Interviewer: The target is a DUF4248 domain-containing protein from a Bacteroidales bacterium.

Its sequence is: MVKKGKLLPSALNLSYVWLLFLKKSMEKKFETRTFGFGELAQLYFPHVTKSSASRMFGIWINSSSELTKKLTKLDWKKRQRYFTPKQVKTLIGHFDPPY

The starting antibody Fv is: VH: QVQLQQSDAELVKPGASVKISCKASGYMFLIYNMHWAKQKPEQGLEWIGYIDPIFGIIKYNEKFKGKATLTADKSSSTAYMQLNSLTSEDSAVYFCKRGIYHHWGQGTTLTVSS VL: DIQMTQSPASLSVSVGETVTITCRASENIGIYLAWYQQKQGKSPQLLVYADDGLADGVPSRFSGSGSGTQYSLKINSLQSEDFGSYYCQHAFSLPFTFGGGTRLEIK

Folding the sequences together gives this model.
């Protein structure tokens, strides 16, 4: 994993290639589709591991009562492992698209 | 509490270059791409491009390739746009913005005058 | 590039009236349409994201609608603070072009 101030060589190479693919796939458009929780989290936190990104994204979402109210009206559950297209739309409206 | 503080207005002569800064605070600088837009008097917003501060990936509107150069300094959380070979057509207000929807800088007025 | 044709270019109306501003995209942009308000001498501010999502703090008299290539911003019962300029922008594909703007003035 990533230590403070340093990246392990093999983890850096794999993470960088994956994140570059994600960034390049966003070049044309951001699709409003079902996303995995970790999948969407990595678009917002592309410089950390998927588990770290998921943790950060969860904290981000839960720190806003206005956002959580909007998501709850769309049947969101706090430990939900995916987001529906309408929930994704709400998230990108709140946080901006990751591009 | 997100803030984008842009550098002061510039008055320059044709042919010169200018570098506009956009200092970000109140959020994690690396999370968002920094976008830039141009607005000429009376109306007409144009999207210039963005920079990804993590990977240094830059996307330009083709109209602004060669005119604008985008950079970012992660250590100071500051994005920059350099405009080259200035003409009167470059006189405008230039905005930085975090991402595509929210938070805009206050704008930097550029006047190119002989 | 996707062209955004915004109309009308200017509009003179009274407080209390209902206004509709439109944007037409040169190709299908789905929900990827935003509306901004810009008051004189200020930066633009988001009103509507993703076609019809109302940004936080924006009064409910504002609403967005549309799909495909045709989009509208509706302002019910105009207030004095609503006068200014309005812009659409798509976020579908690069470059993210703006509409030409609509200046909303007091009659």
């Amino acid at each position: 994993m990533v230590k403070k101030g340093k990246l392990l060589p093999s983890a850096l190479n794999l993470s960088y290639v994956w994140l570059l693919f994600l960034k390049k796939s966003m070049e044309k458009k951001f699709e409003t589709r079902t996303f995995g929780f970790g999948e969407l989290a990595q678009l917002y936190f592309p410089h950390v591991t998927k588990s770290s990104a998921s943790r950060m994204f969860g904290i981000w979402i839960n720190s806003s009562s206005e956002l959580t109210k909007k998501l709850t009206k769309l049947d969101w559950k706090k430990r939900q492992r995916y987001f529906t297209p309408k929930q994704v739309k709400t998230l990108i409206g709140h946080f901006d698209p990751p591009y | 509490q997100v803030q984008l503080q842009q550098s002061d207005a510039e008055l320059v002569k044709p042919g010169a270059s200018v570098k506009i800064s956009c200092k970000a605070s109140g959020y994690m600088f690396l999370i968002y791409n920094m976008h830039w837009a141009k607005q000429k008097p009376e109306q007409g917003l144009e999207w210039i491009g963005y920079i990804d501060p993590i990977f240094g990936i830059i996307k330009y509107n083709e109209k602004f390739k060669g005119k604008a150069t985008l950079t970012a300094d992660k250590s100071s959380s500051t994005a920059y746009m350099q405009l080259n070979s200035l003409t009167s057509e470059d006189s405008a207000v230039y905005f930085c913005k975090r991402g595509i929807y929210h938070h805009w800088g206050q704008g930097t007025t550029l006047t190119v005058s002989s | 590039d996707i062209q955004m044709t915004q109309s009308p270019a200017s509009l003179s109306v009274s407080v209390g009236e209902t206004v509709t501003i439109t944007c037409r995209a040169s190709e299908n942009i789905g929900i990827y349409l935003a509306w901004y308000q810009q008051k004189q001498g200020k930066s633009p501010q988001l009103l509507v994201y993703a076609d019809d999502g109302l940004a936080d703090g924006v009064p409910s008299r504002f609403s967005g609608s549309g799909s495909g290539t045709q989009y509208s911003l509706k302002i019910n019962s105009l207030q004095s603070e609503d006068f200014g300029s309005y812009y659409c922008q798509h976020a579908f594909s690069l470059p993210f072009t703006f509409g030409g703007g609509t200046r909303l003035e007091i009659k």

Designer: Every structure and binding outcome here is a computational prediction, not a measurement.

Interviewer: Numbering each chain sequentially, what does light L94K in CDR-L3 do?

Designer: This mutant is predicted to bind better and becomes the template, the design that further mutations build on. The leucine only grazes target K28, and the lysine has no lasting partner. The pose shifts, however: heavy Y32 leaves target W60 and the F95 backbone to pack against and hydrogen-bond with target H94, while heavy M28 reaches target S63. The benefit may come from that rearrangement.

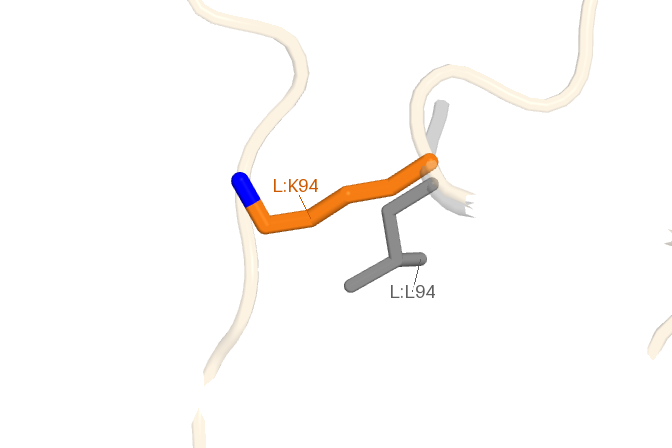
Light L94K, with the old binder laid onto the new pose, shows the old side chain in gray and the new in orange; target residues, blue in close-ups, are too distant to appear. In every panel, a dashed line is a polar contact in that particular model; only those that persist from model to model count as bonds in the text.

Interviewer: What about heavy Y32F in CDR-H1?

Designer: It is predicted to bind worse. The ring still rests on target H94 and F95, but without the hydroxyl it cannot hydrogen-bond to H94. Heavy N33 and H35 also lose their bonds to target D96, so the hydroxyl may help position the loop.

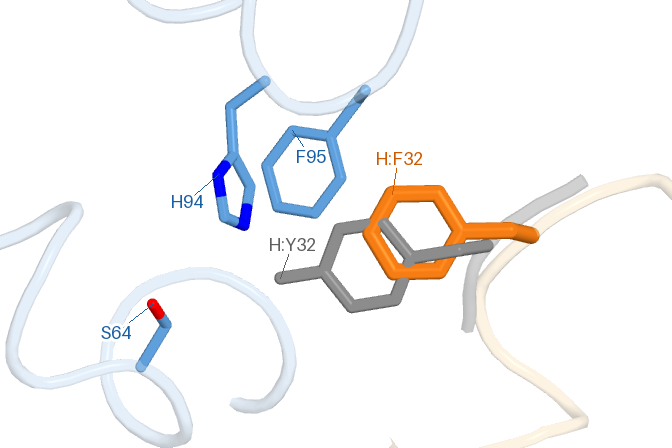
Heavy Y32F is shown with target S64, H94 and F95.

Interviewer: And light Y32L, in CDR-L1?

Designer: Predicted binding is far worse. The tyrosine hydrogen-bonds to the backbone of target F30 and lies against F30, I92 and P97. Leucine loses the bond and the I92 contact, and heavy N33 and H35 again let go of target D96. The damage seems to spread beyond the mutated site.

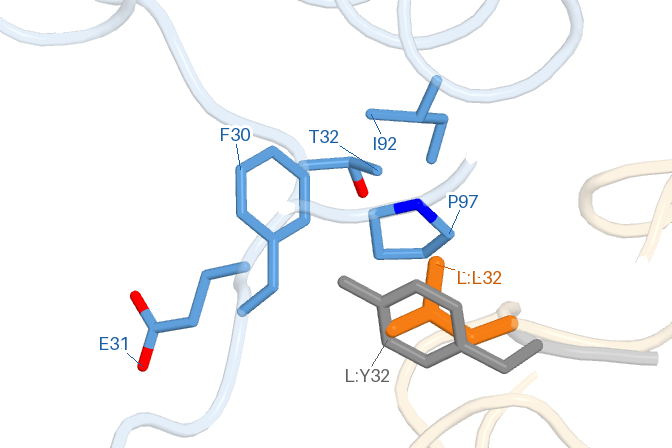
Light Y32L appears beside target F30, E31, T32, I92 and P97.

Interviewer: How does light F92Y in CDR-L3 fare?

Designer: It is predicted to bind about the same, so the template keeps phenylalanine. That ring leans on target K28, whereas tyrosine only brushes target Y99. The K28 contact appears dispensable.

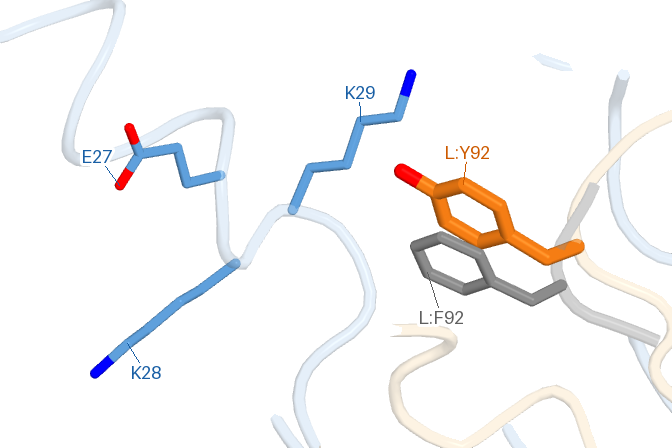
Light F92Y is drawn with target E27, K28 and K29.

Interviewer: What happens with light G53H in CDR-L2?

Designer: The mutant is predicted to bind worse. Glycine has no consistent contact, and histidine only skims target K89 and T90, while the light framework residue Y49 loses its packing against K89. The ring may disturb a neighbor while offering little in return.

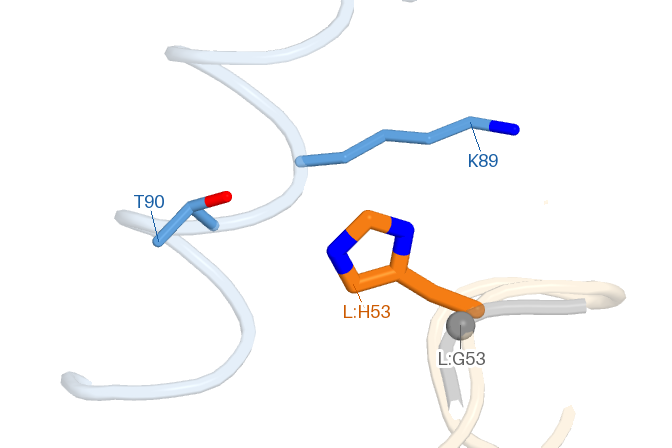
Light G53H is shown near target K89 and T90.

Interviewer: And light D56W, in the same loop?

Designer: That one is predicted to bind far worse. The aspartate forms a salt bridge with target K70, despite sitting near the similarly charged target E66. With tryptophan, no reliable pose emerges. Swapping a small acid for a bulky ring plausibly suits this charged patch poorly, but there are no trustworthy new contacts to confirm it.

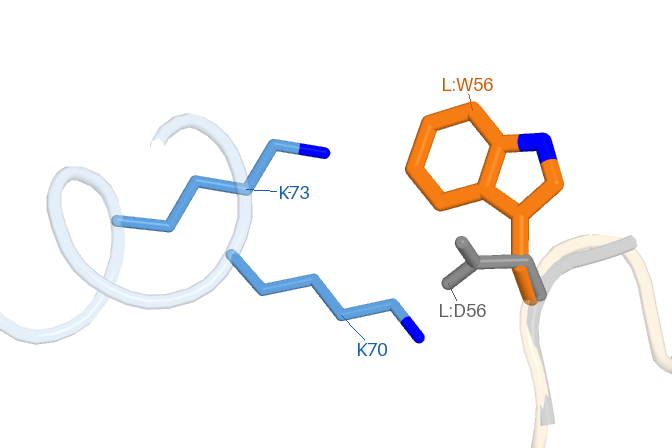
Light D56W, laid onto the earlier design's pose, is shown with target K70 and K73.

Interviewer: What comes of light F96K in CDR-L3?

Designer: Binding is predicted to be worse. Phenylalanine sits against target Y99, and lysine finds no stable partner. Heavy H102 gains a hydrogen bond to the target H94 backbone, but apparently that does not make up for the change.

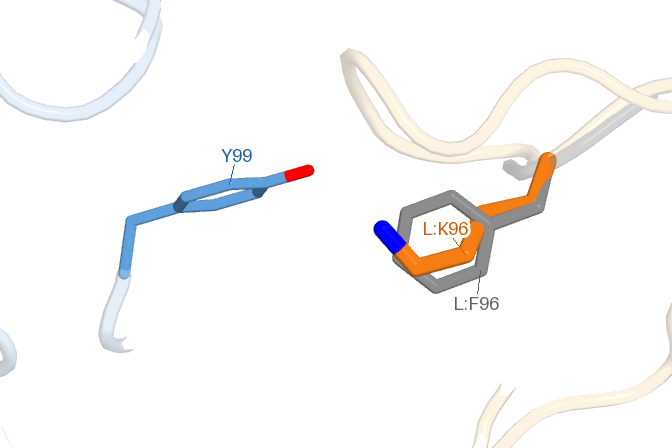
Light F96K appears with target Y99.

Interviewer: Back in CDR-H1, what does heavy I31H do?

Designer: It is predicted to bind better and joins the template. Isoleucine contacts target W60, while histidine reaches both I59 and W60. Its flat ring may fit this helix surface more closely, even though heavy M28 loses touch with target S63.

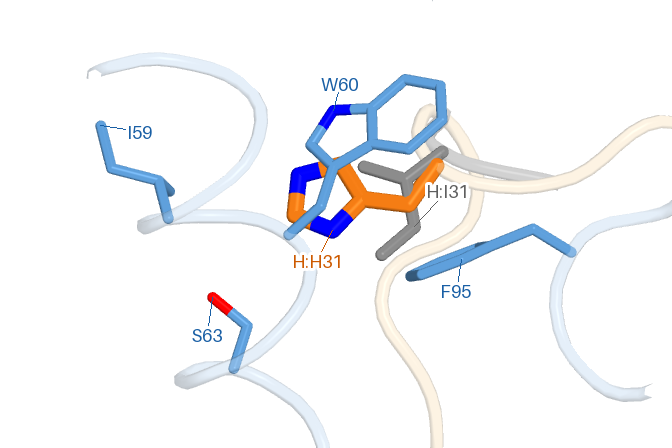
Heavy I31H is drawn with target I59, W60, S63 and F95.

Interviewer: How about light G53M?

Designer: The prediction is better binding, so methionine is carried forward. It lies against target K89, where glycine offers nothing. A flexible, nonpolar chain may follow the lysine's hydrocarbon stem better than histidine's rigid ring does. Other changes could contribute: heavy H103 gains a hydrogen bond to target E66, and light D56 no longer sits close to that acid, although heavy H102 loses its bond to the target G93 backbone.

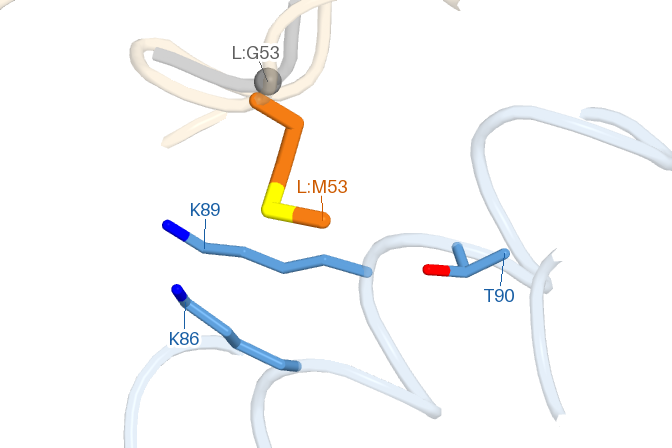
Light G53M is shown beside target K86, K89 and T90.

Interviewer: What does light Y32L do on this template?

Designer: Here it is predicted to bind worse. Tyrosine and leucine both contact target P97, so local contacts don't explain the result. The pose shifts and heavy H103 loses its bond to target E66, which suggests an indirect cost.

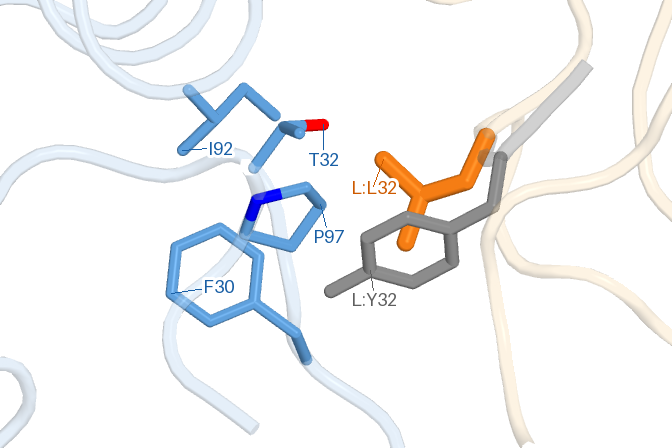
Light Y32L appears with target F30, T32, I92 and P97.

Interviewer: And heavy H31F?

Designer: This mutant is predicted to bind worse, so histidine stays. Phenylalanine keeps the contact with target W60 and adds one with S63, leaving no lost contact to blame. Since histidine also outperforms isoleucine, the site may prefer a compact, polar ring to a purely hydrophobic group.

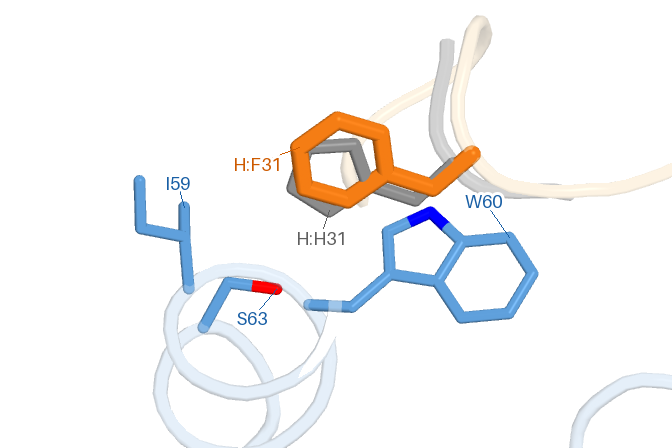
Heavy H31F is drawn beside target I59, W60 and S63.

Interviewer: What about heavy N33R, further along CDR-H1?

Designer: It is predicted to bind better and becomes the new template. Asparagine hydrogen-bonds to target D96. Arginine packs against D96, forms a salt bridge with it, and bonds to the backbone of target P97 and Y99. Its long reach and positively charged, hydrogen-donating tip seem well matched to this acidic end of the chain. Elsewhere, heavy I54 meets target W60 and the light F92 backbone bonds to target Y99, while light F96 loses its contact there.

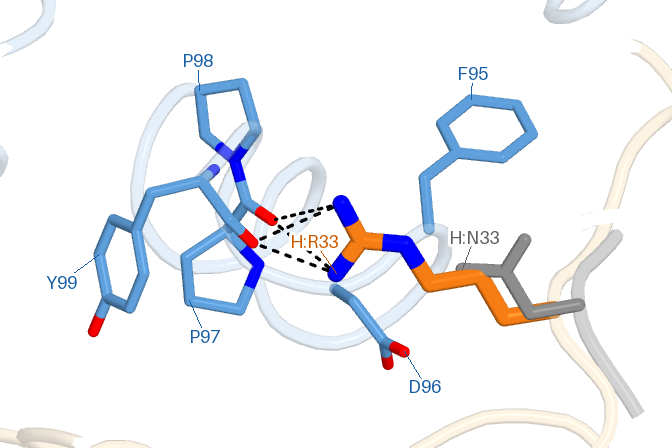
Heavy N33R is shown with target F95, D96, P97, P98 and Y99.

Interviewer: Next door, how does heavy Y32N fare?

Designer: Worse binding is predicted. Asparagine bonds to the backbone of target H94 but gives up the tyrosine's packing on H94 and F95. A regained salt bridge between light D56 and target K70 does not rescue it. Taken with the phenylalanine mutant, this suggests the position needs both ring and hydroxyl.

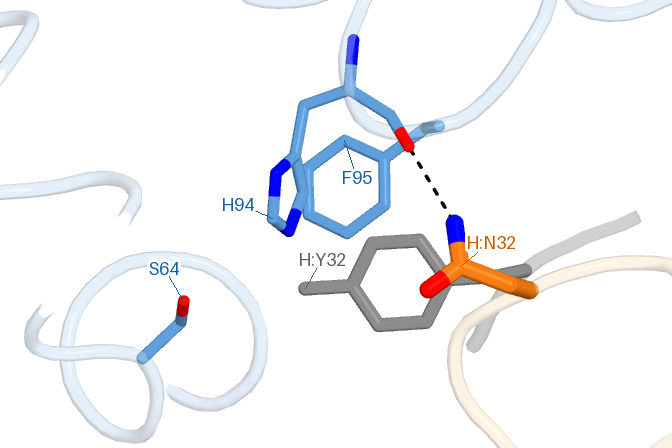
Heavy Y32N appears beside target S64, H94 and F95.

Interviewer: What is the effect of light I31F in CDR-L1?

Designer: Predicted binding is essentially unchanged, and isoleucine stays. Both side chains touch target K89, with phenylalanine exchanging target E31 for F30 and T32. It looks like an even trade.

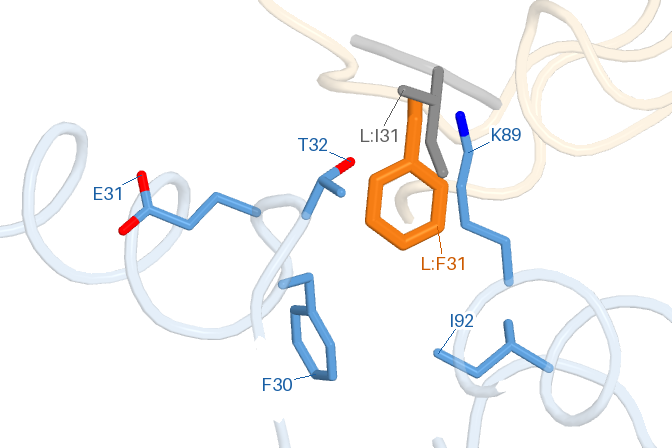
Light I31F is drawn with target F30, E31, T32, K89 and I92.

Interviewer: And heavy I100V in CDR-H3?

Designer: It is predicted to bind about as well as the template and is not adopted. Either residue rests against target D96 and hydrogen-bonds to it through the binder's backbone. That bond does not need isoleucine's extra carbon, which probably explains the tolerance.

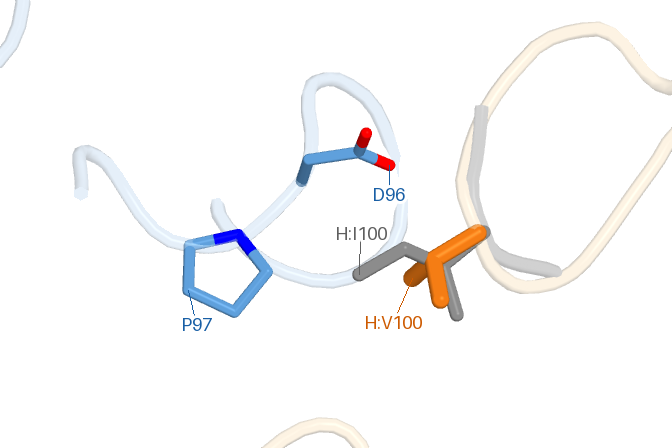
Heavy I100V is shown with target D96 and P97.

Interviewer: With heavy R33 in place, what does light Y32L do?

Designer: Now it is predicted to bind about the same, and the template keeps tyrosine. The ring packs against target F30, I92 and P97, while leucine only grazes those residues and target Y99. The contacts don't explain why the looser fit costs so little. Perhaps heavy R33 steadies the complex enough to tolerate it.

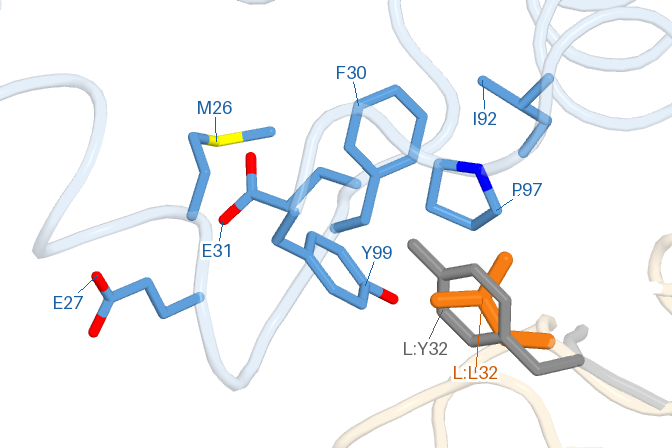
Light Y32L appears among target M26, E27, F30, E31, I92, P97 and Y99.

Interviewer: Returning to CDR-L2, how does light D56E fare?

Designer: No real change in binding is predicted, so aspartate stays. In this template the aspartate rests against target K70, while the longer glutamate forms a salt bridge with target K73 instead. Either acid finds a lysine, which may be why this swap is tolerated where tryptophan is not.

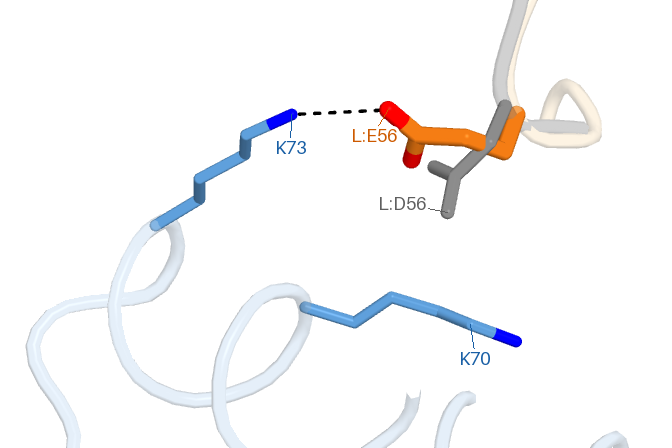
Light D56E is shown with target K70 and K73.

Interviewer: What about light Y32E?

Designer: That mutant is predicted to bind worse. Glutamate keeps target P97 but loses F30 and I92, and the backbones of light A91 and F92 lose their bonds to target Y99. Since this template tolerates leucine, the trouble is probably a charge placed against a largely nonpolar patch.

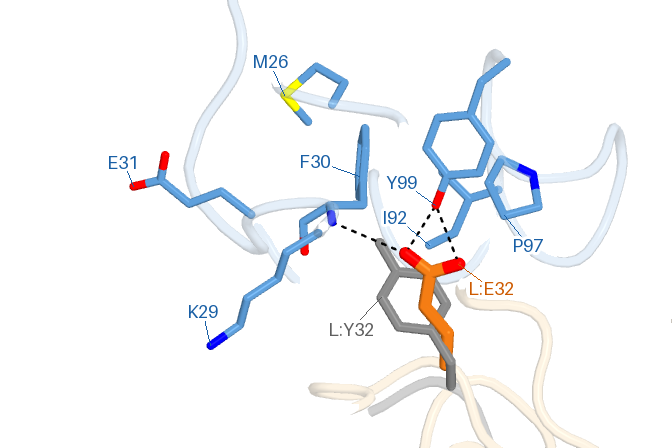
Light Y32E is drawn among target M26, K29, F30, E31, I92, P97 and Y99.

Interviewer: Which design is best overall?

Designer: The template carrying light L94K and G53M with heavy I31H and N33R. It is predicted to bind far better than the start, and its interface is modelled with confidence.

Its sequence is: VH: QVQLQQSDAELVKPGASVKISCKASGYMFLHYRMHWAKQKPEQGLEWIGYIDPIFGIIKYNEKFKGKATLTADKSSSTAYMQLNSLTSEDSAVYFCKRGIYHHWGQGTTLTVSS VL: DIQMTQSPASLSVSVGETVTITCRASENIGIYLAWYQQKQGKSPQLLVYADDMLADGVPSRFSGSGSGTQYSLKINSLQSEDFGSYYCQHAFSKPFTFGGGTRLEIK

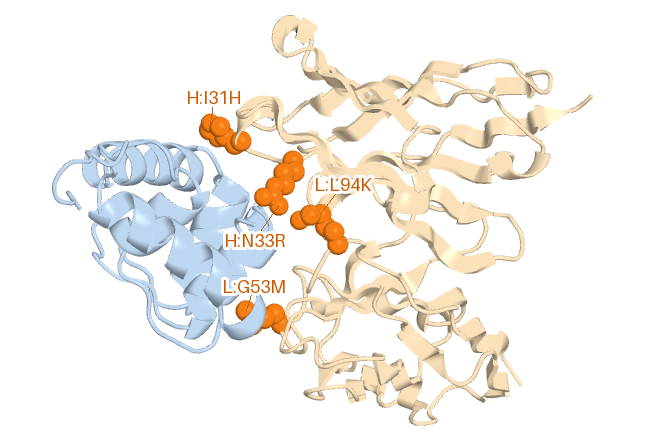
The whole final complex shows the target in pale blue and the binder in pale orange, with side chains that differ from the start as orange spheres.

Interviewer: So what does this target want from a binder?

Designer: The predictions favor a grip on the target's tail, from H94 to Y99. That means arginine at heavy 33 for target D96 and the nearby backbone, supported by heavy H35 and the backbone of heavy 100. Tyrosine at heavy 32 covers target H94 and F95, and the backbones of light 91 and 92 hold target Y99.

Around that core, they favor histidine at heavy 31 against target W60, methionine at light 53 along target K89, and tyrosine at light 32 on target F30, I92 and P97. Either acid suits light 56, near the target's lysines, and lysine at light 94 seems to help indirectly. Light 31, light 92 and heavy 100 accept the alternatives tried.

They disfavor removing the ring or hydroxyl at heavy 32, as well as phenylalanine at heavy 31, histidine at light 53, tryptophan at light 56, glutamate at light 32 and lysine at light 96. Leucine at light 32 is a gamble, since its predicted cost ranges from large to negligible depending on the template.